# Minibinder edits against a DUF503 domain protein from Thermotogota

A cysteine on a β-strand, surrounded by largely nonpolar residues, marked the binding site on the target, a DUF503 domain-containing protein from Thermotogota. The starting design, a 63-residue minibinder, lay across this surface with its first two helices. All structures and binding effects described here were computed, and only experiments could confirm them.

Target sequence: MNKPVCCKYEVTLRVDGLFSLKSKRSLVGRLKTVLGTRWKVCVCESHRQDDLKYIGLTIAYLASTRNQAEDILHRLGVALEEESNGIIESSELSTC

Starting binder sequence: MTEEERDYLETGKWMLAVLMEDPEDPVARELRRNLAGNIKAFMEEHGLEEDEEMRELLRRAEQ

This is the structural model for those sequences.
């Protein structure tokens, strides 16, 4: 069995309509729950914590091949934009 | 336990171990804390009990 690789997806989402850090925290919590429940991933808010216009996340997951890593990354991107009603402004894939 | 439940828990154990390899990385710390919570929620939802290995991993992940 090939050894899987821990992949780390750092993403900056631009989201309009967040009017308080409390509402941002609520959205971030929902994103963490949705992704953690439906995917084999874990999520933290890693940057832009005090910025109401952006959500900075780091997501970790396992993949056995580069094709699988990229497929998961694309699907995570779609889910993030759908659940946040925002746009991925920048992203970076690396290893843990 | 179903095959899917077993696969999720084994994946979770492996990821926890990987995220513990860099104990001083604050992003890794927050990721493993999030993962531990996800695993606990999964086990509660599915009526599963922690084995000793998982209990120890979850304890370490929350530090």
């Amino acid at each position: 069995m090939n050894k899987p690789v821990c992949c780390k997806y750092e993403v900056t989402l631009r989201v309009d309509g967040l009017f308080s850090l409390k509402s941002k925290r609520s959205l971030v919590g929902r994103l963490k729950t949705v992704l953690g429940t439906r995917w084999k991933v874990c999520v933290c808010e890693s940057h832009r914590q005090d910025d109401l216009k952006y959500i900075g996340l780091t997501i970790a997951y396992l993949a056995s091949t580069r094709n699988q890593a990229e497929d998961i990354l694309h699907r995570l991107g779609v889910a993030l934009e759908e659940e946040s009603n925002g746009i991925i402004e920048s992203s970076e894939l690396s290893t843990c | 336990m179903t095959e899917e439940e077993r696969d999720y828990l084994e994946t979770g154990k492996w990821m926890l171990a990987v995220l513990m390899e860099d104990p001083e990385d604050p992003v890794a710390r927050e990721l493993r804390r999030n993962l531990a919570g996800n695993i606990k929620a999964f086990m509660e939802e599915h009526g599963l009990e922690e084995d000793e290995e998982m209990r120890e991993l979850l304890r370490r992940a929350e530090q």

That cysteine, target Cys42, was contacted by Leu31, Asn34 and Leu35 from the binder's second helix. The first helix reached target Cys6, Lys40 and the stretch from Ala60 to Leu62. Each variant was built on the best design so far and compared with it.

## Glycine in place of Val18

With glycine in place of Val18, the binder scored far below the starting design. Val18, on the first helix, had rested against target Cys6, whereas the variant yielded no reliable model of the complex. Glycine has no side chain and favors helices poorly, so it probably cost both a nonpolar contact and some helix stability.

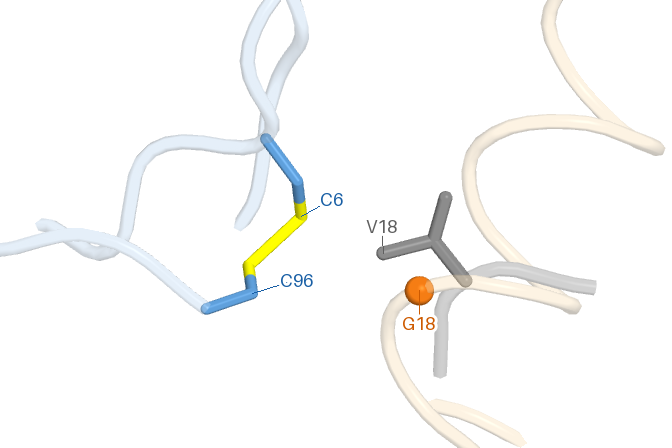
Glycine in place of binder Val18 near target Cys6 and Cys96, with the old side chain in gray, the new residue in orange and target residues in blue. Throughout, dashed lines are the polar contacts of just the one model drawn; a bond that most other predictions lack is treated as absent in the text.

## Tryptophan in place of Asn34

Tryptophan in place of Asn34 had a large negative predicted effect. From the second helix, the asparagine had touched target Cys42 and Val43 and hydrogen-bonded to the Val43 backbone. The variant could not be placed on the target with confidence. A bulky indole ring was presumably unable to reproduce the small amide's close approach to the strand.

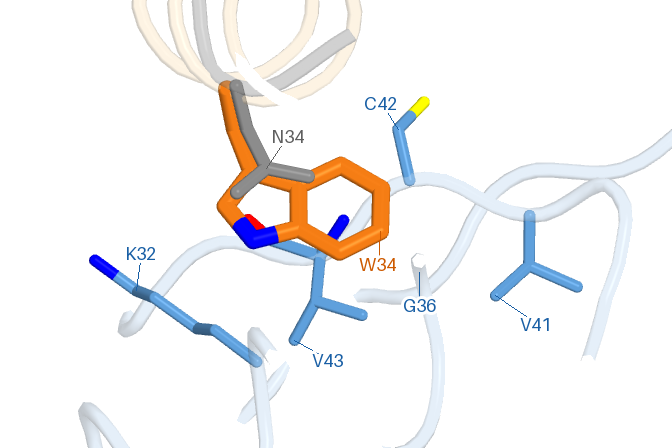
Tryptophan in place of binder Asn34, laid onto the earlier pose beside target Val41, Cys42 and Val43.

## Leucine in place of Asp7

A variant with leucine in place of Asp7 scored far below the starting design. Asp7, on the first helix, had formed a salt bridge with target Lys40, which uncharged leucine cannot do. No dependable binding geometry emerged, so it was unclear whether the lost charge or the added nonpolar group was responsible.

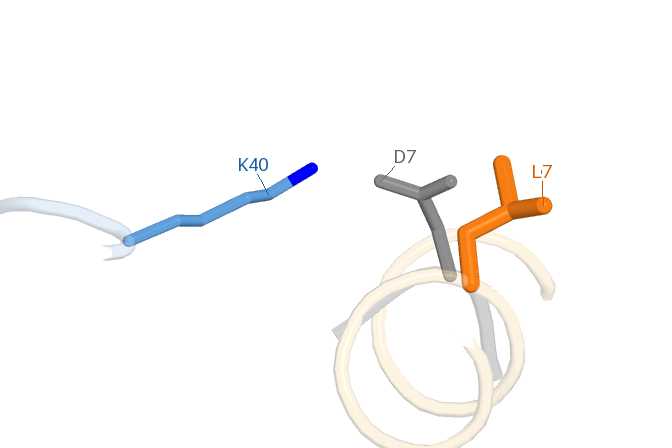
Leucine in place of binder Asp7, laid onto the earlier pose near target Lys40.

## Tryptophan in place of Met15

The predicted effect of tryptophan in place of Met15 was strongly negative. The methionine had extended from the first helix onto target Ala60, Tyr61 and Leu62, while the variant's placement was uncertain. A space suited to a slender, flexible side chain may have been too tight for a rigid double ring.

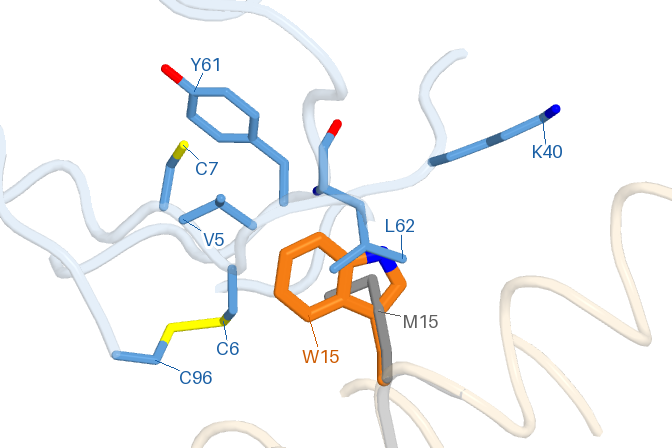
Tryptophan in place of binder Met15, laid onto the earlier pose among target residues including Cys6, Tyr61 and Leu62.

## Glutamine in place of Trp14

Glutamine in place of Trp14 scored above the starting design and was carried forward. At this first-helix position, tryptophan had contacted target Pro4 and Leu62, and glutamine kept only Leu62. Binder Leu31 also lost touch with target Ala60. These losses did not explain the gain, but the result suggested that a large aromatic group was unnecessary here.

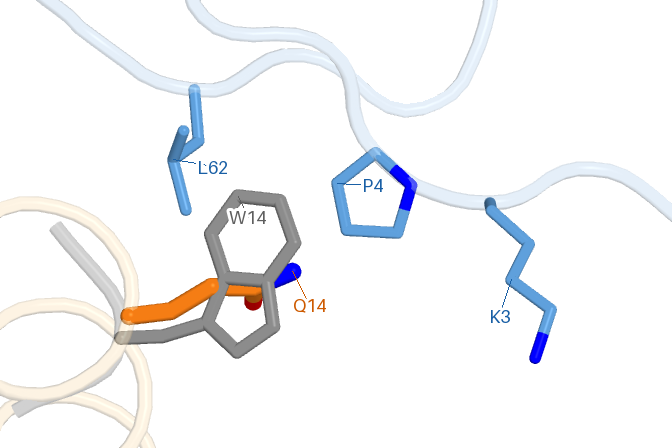
Glutamine in place of binder Trp14, with target Lys3, Pro4 and Leu62.

## Tryptophan in place of Thr11

Tryptophan in place of Thr11 had a positive predicted effect, making this variant the best design so far. In the preceding design, this first-helix threonine had touched only target Leu62. The indole spanned Lys40, Val41 and Leu62, probably covering nonpolar surface beyond threonine's reach, including the hydrocarbon part of the lysine. Binder Met15 gained a contact with target Cys6, although binder Asn38 lost its hydrogen bond to the target Val41 backbone.

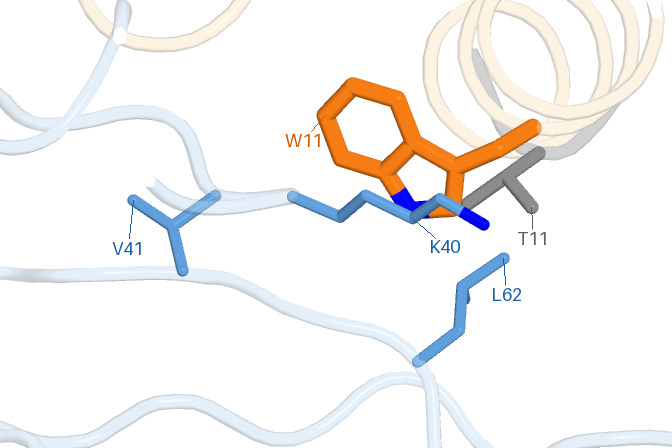
Tryptophan in place of binder Thr11, with target Lys40, Val41 and Leu62.

## Edits at Asp7, Met15, Leu31 and Asn38

This variant combined glutamate in place of Asp7, isoleucine in place of Met15, glycine in place of Leu31 and histidine in place of Asn38. It scored far below the best design so far, with no trustworthy pose. Previously, Asp7 had paired with target Lys40, Met15 had covered Cys6 and Ala60 through Leu62, and Asn38 had touched Gly36. Leu31 had lain across target Cys42, Val43, Cys44, Thr58 and Ala60. Removing that side chain was a plausible cause, though the edits could not be separated.

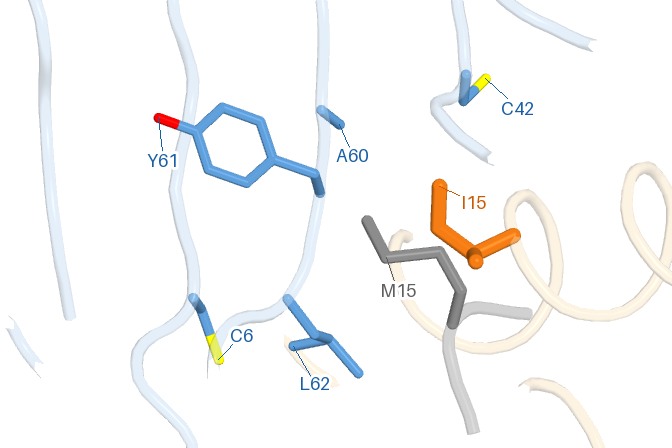
Isoleucine in place of binder Met15, with target Cys6, Cys42, Ala60, Tyr61 and Leu62.

## Edits at Leu19, Asp22, Met54 and Gln63

Phenylalanine in place of Leu19, asparagine in place of Asp22, isoleucine in place of Met54 and serine in place of Gln63 together had a positive predicted effect. All four were carried forward. Leu19, on the first helix, had only grazed target Cys42, whereas phenylalanine settled against Cys42 and Ala60. The other edits, in loops and the third helix, involved no persistent target contact before or after.

Binder Trp11 also reached target Cys42, and Asn38 regained its hydrogen bond. Met15 left target Cys6, and the Asp7 salt bridge disappeared, so that pairing was evidently dispensable here. Fuller packing by the aromatic ring may have helped, but the gain belonged to the set.

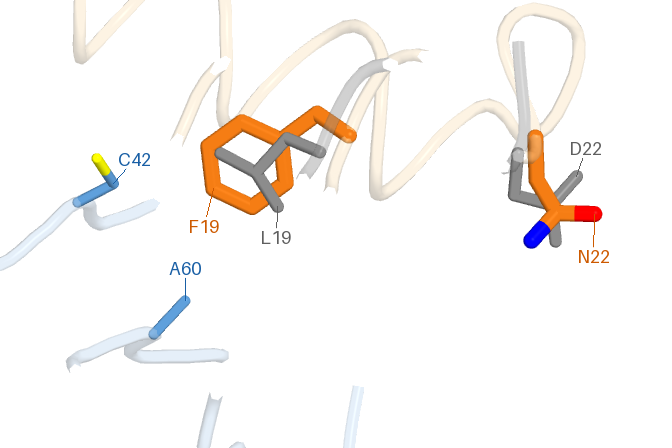
Phenylalanine in place of binder Leu19 and asparagine in place of Asp22, with target Cys42 and Ala60.

## Edits at Asp7, Val18, Val27 and Asn34

Histidine in place of Asp7, isoleucine in place of Val18, glutamine in place of Val27 and valine in place of Asn34 gave a variant that scored far below the best design so far. His7, like the aspartate, only brushed target Lys40. Ile18 kept target Cys6 but exchanged Cys96 for Leu62, and Gln27 traded packing on target Thr58 for a hydrogen bond to Lys8. Val34 touched only Cys42 and lost the bond to the Val43 backbone.

Binder Tyr8 and Trp11 gained hydrogen bonds to the target backbone, but Asn38 lost its own, and Leu31 withdrew from target Val43 and Thr58. The new bonds apparently did not compensate for the looser hold of the second helix.

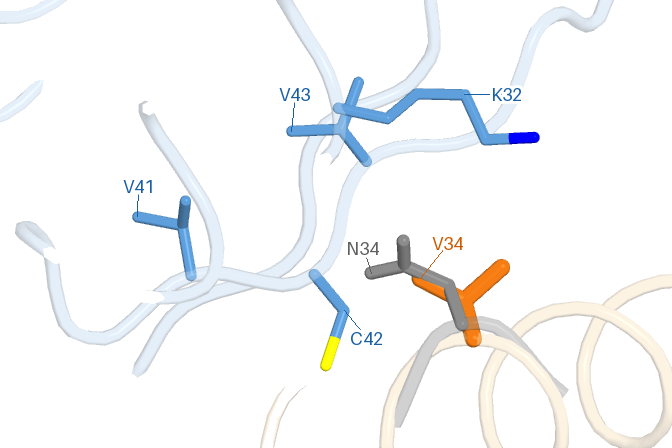
Valine in place of binder Asn34, with target Lys32, Val41, Cys42 and Val43.

## Edits at Tyr8, Phe19, Leu31 and Leu35

The predicted effect was strongly negative for methionine in place of Tyr8, threonine in place of Phe19, phenylalanine in place of Leu31 and isoleucine in place of Leu35. The binder shifted on the target. Position 8 no longer held target Lys40, position 19 left Cys42 and Ala60, and position 35 left Cys42. Phe31 touched only Ala60, where leucine had covered Cys42 through Cys44 and Thr58. Unedited Trp11, Met15 and Val27 also lost contacts, suggesting that the reshaped nonpolar face no longer matched the site.

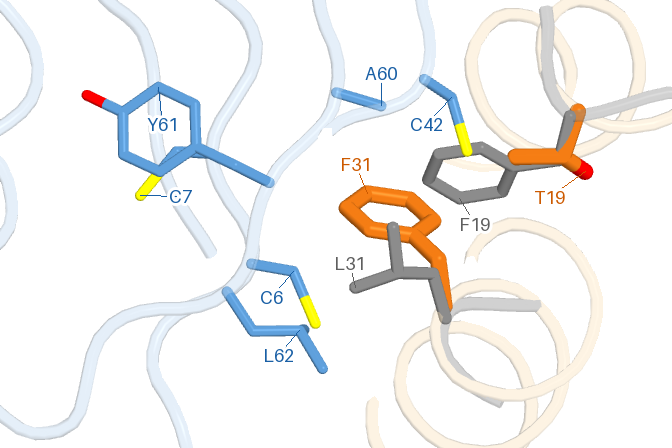
Phenylalanine in place of binder Leu31 and threonine in place of Phe19, with the old binder laid onto the new pose near target Cys42, Ala60 and Leu62.

## Isoleucine in place of Asn34

Isoleucine in place of Asn34 scored far below the best design so far. It packed against target Cys42 and Cys44 but gave up Val43, including the backbone hydrogen bond. The Asp7 salt bridge returned, while binder Tyr8, Trp11 and Leu31 lost target Lys40, Cys42 and Thr58, respectively. As with tryptophan and valine here, the result suggested that nonpolar packing could not replace an amide bonded to the strand.

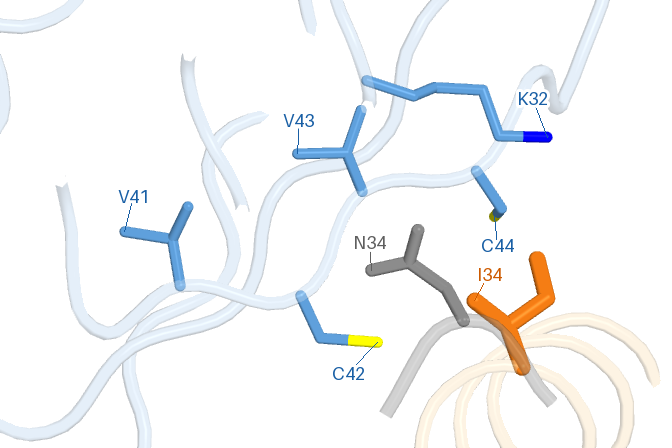
Isoleucine in place of binder Asn34, with target Val41, Cys42, Val43 and Cys44.

## Alanine in place of Met15

Alanine in place of Met15 had a large negative predicted effect. Its methyl group scarcely reached target Leu62, and the contacts with Ala60 and Tyr61 were gone, probably leaving a gap. Binder Leu31 exchanged target Thr58 for Ala60. A restored Asp7 salt bridge and a hydrogen bond from binder Tyr8 to the target Gly36 backbone did not offset the loss.

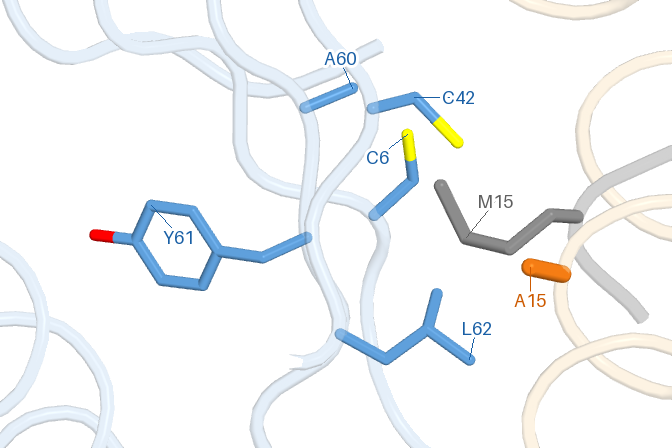
Alanine in place of binder Met15, with target Ala60, Tyr61 and Leu62.

## Isoleucine in place of Met15

With isoleucine in place of Met15 as the only edit, the variant scored about level with the best design so far, and methionine was retained. Isoleucine preserved the contacts with target Ala60, Tyr61 and Leu62 and added Cys42, while binder Leu31 gained Ala60. Given the alanine and tryptophan results, this position appeared to need a medium-sized nonpolar side chain.

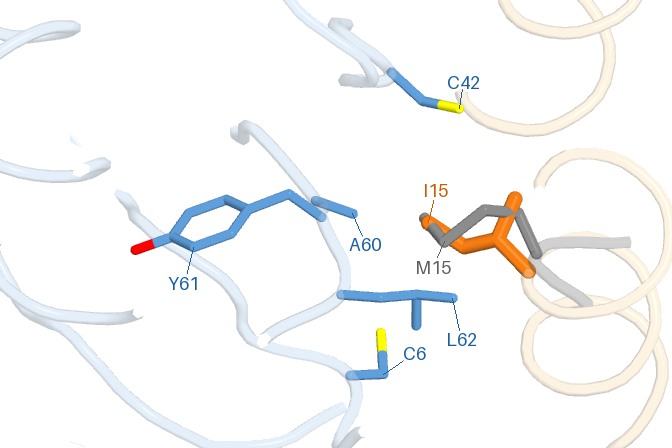
Isoleucine in place of binder Met15, with target Cys42, Ala60, Tyr61 and Leu62.

## Phenylalanine in place of Val27

Phenylalanine in place of Val27 scored below the best design so far. The valine, on the second helix, had sat against target Thr58, but the ring only skimmed Cys44 and Ser46. Binder Leu31 lost Thr58 too, although Asp7 regained its salt bridge and Tyr8 gained contacts with target Gly36 and Thr37. The larger side chain probably could not fit where valine had.

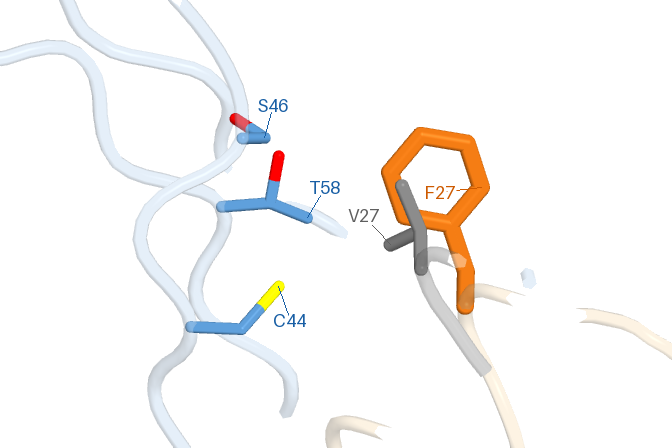
Phenylalanine in place of binder Val27, with target Cys44, Ser46 and Thr58.

## Alanine in place of Phe19

For alanine in place of Phe19, the predicted effect was negative and large. The contacts with target Cys42 and Ala60 vanished, and binder Trp11 also lost Cys42, while the Asp7 salt bridge re-formed. This single edit supported a need for nonpolar bulk at position 19, though it did not isolate phenylalanine's advantage over leucine.

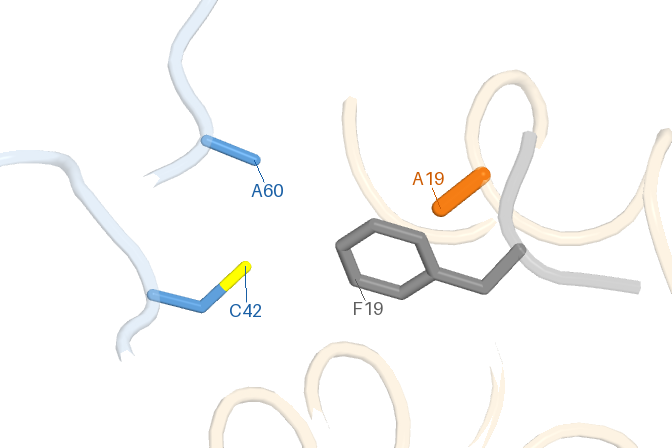
Alanine in place of binder Phe19, with target Cys42 and Ala60.

## Edits at Tyr8, Val27, Leu31 and Leu35

A variant with isoleucine in place of Tyr8, alanine in place of Val27, isoleucine in place of Leu31 and methionine in place of Leu35 scored far below the best design so far. The original residues had covered target Lys40, Thr58 and Cys42 through Cys44, and the replacements gave no credible bound arrangement. Since all four were nonpolar, shape probably mattered as well as hydrophobicity.

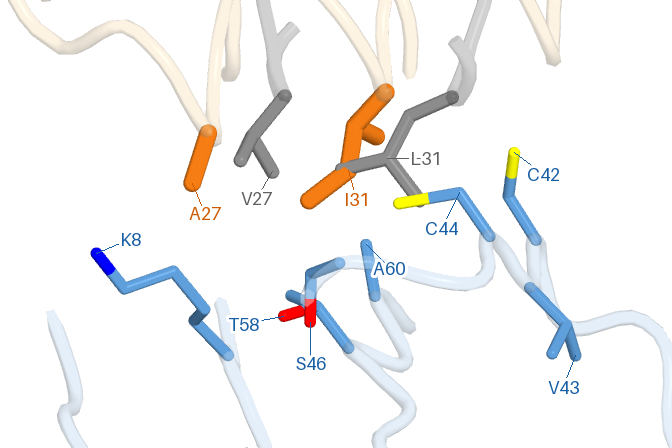
Isoleucine in place of binder Leu31 and alanine in place of Val27, with target residues including Cys42, Cys44 and Thr58.

## Edits at Tyr8, Met15, Asn34 and Leu35

Glutamate in place of Tyr8, phenylalanine in place of Met15, aspartate in place of Asn34 and valine in place of Leu35 had a strongly negative predicted effect. The replaced residues had met target Lys40, Ala60 through Leu62, Cys42 and Val43, and the variant's position remained unresolved. Charged aspartate cannot donate a side-chain hydrogen bond as asparagine does, and phenylalanine may have crowded position 15, but neither effect was tested alone.

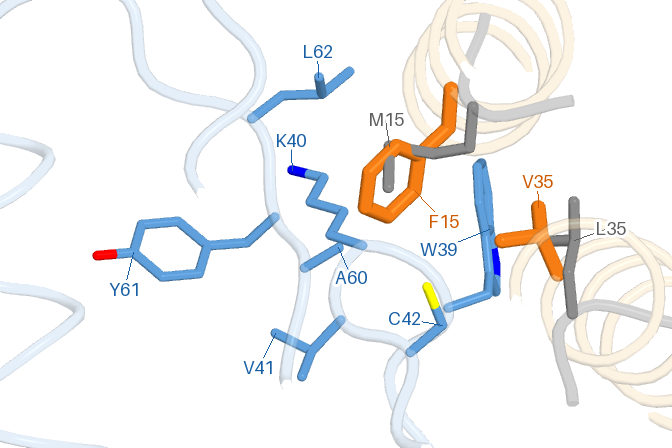
Phenylalanine in place of binder Met15 and valine in place of Leu35, with target residues including Cys42, Ala60 and Leu62.

## The final design and what the predictions favored

The best design overall carried Trp11, Gln14, Phe19, Asn22, Ile54 and Ser63. It scored far above the starting design, and its interface was predicted with confidence.

Final binder sequence: MTEEERDYLEWGKQMLAVFMENPEDPVARELRRNLAGNIKAFMEEHGLEEDEEIRELLRRAES

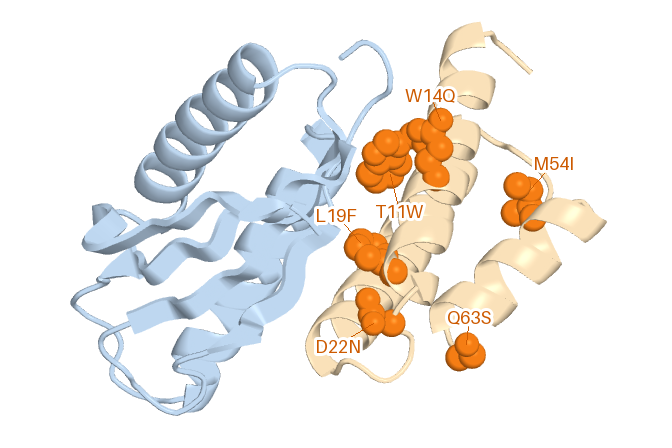
The final complex, with the target in pale blue, the binder in pale orange and side chains differing from the start as orange spheres.

The predictions favored a closely fitted nonpolar face around target Cys42, Ala60 and Leu62. On the binder's first helix, this meant tryptophan at position 11, methionine or isoleucine at 15 and a bulky residue such as phenylalanine at 19. Val18 covered target Cys6 and Cys96, Tyr8 lay against target Lys40, and glutamine was preferred to tryptophan at 14.

On the second helix, the predictions favored compact valine at 27 against target Thr58 and asparagine at 34 bonded to the target Val43 backbone. Leu31 and Leu35 also packed on target Cys42, though they were changed only alongside other residues. Glu30 touched target Cys44, and Asn38 bonded to the target Val41 backbone.

The predictions argued against stripping the side chain at 15, 18 or 19, placing large rings at 15, 27 or 34, and trading the amide at 34 for a nonpolar group. Leucine at 7 was also disfavored, yet a salt bridge to target Lys40 was neither required nor enough to make up for lost packing.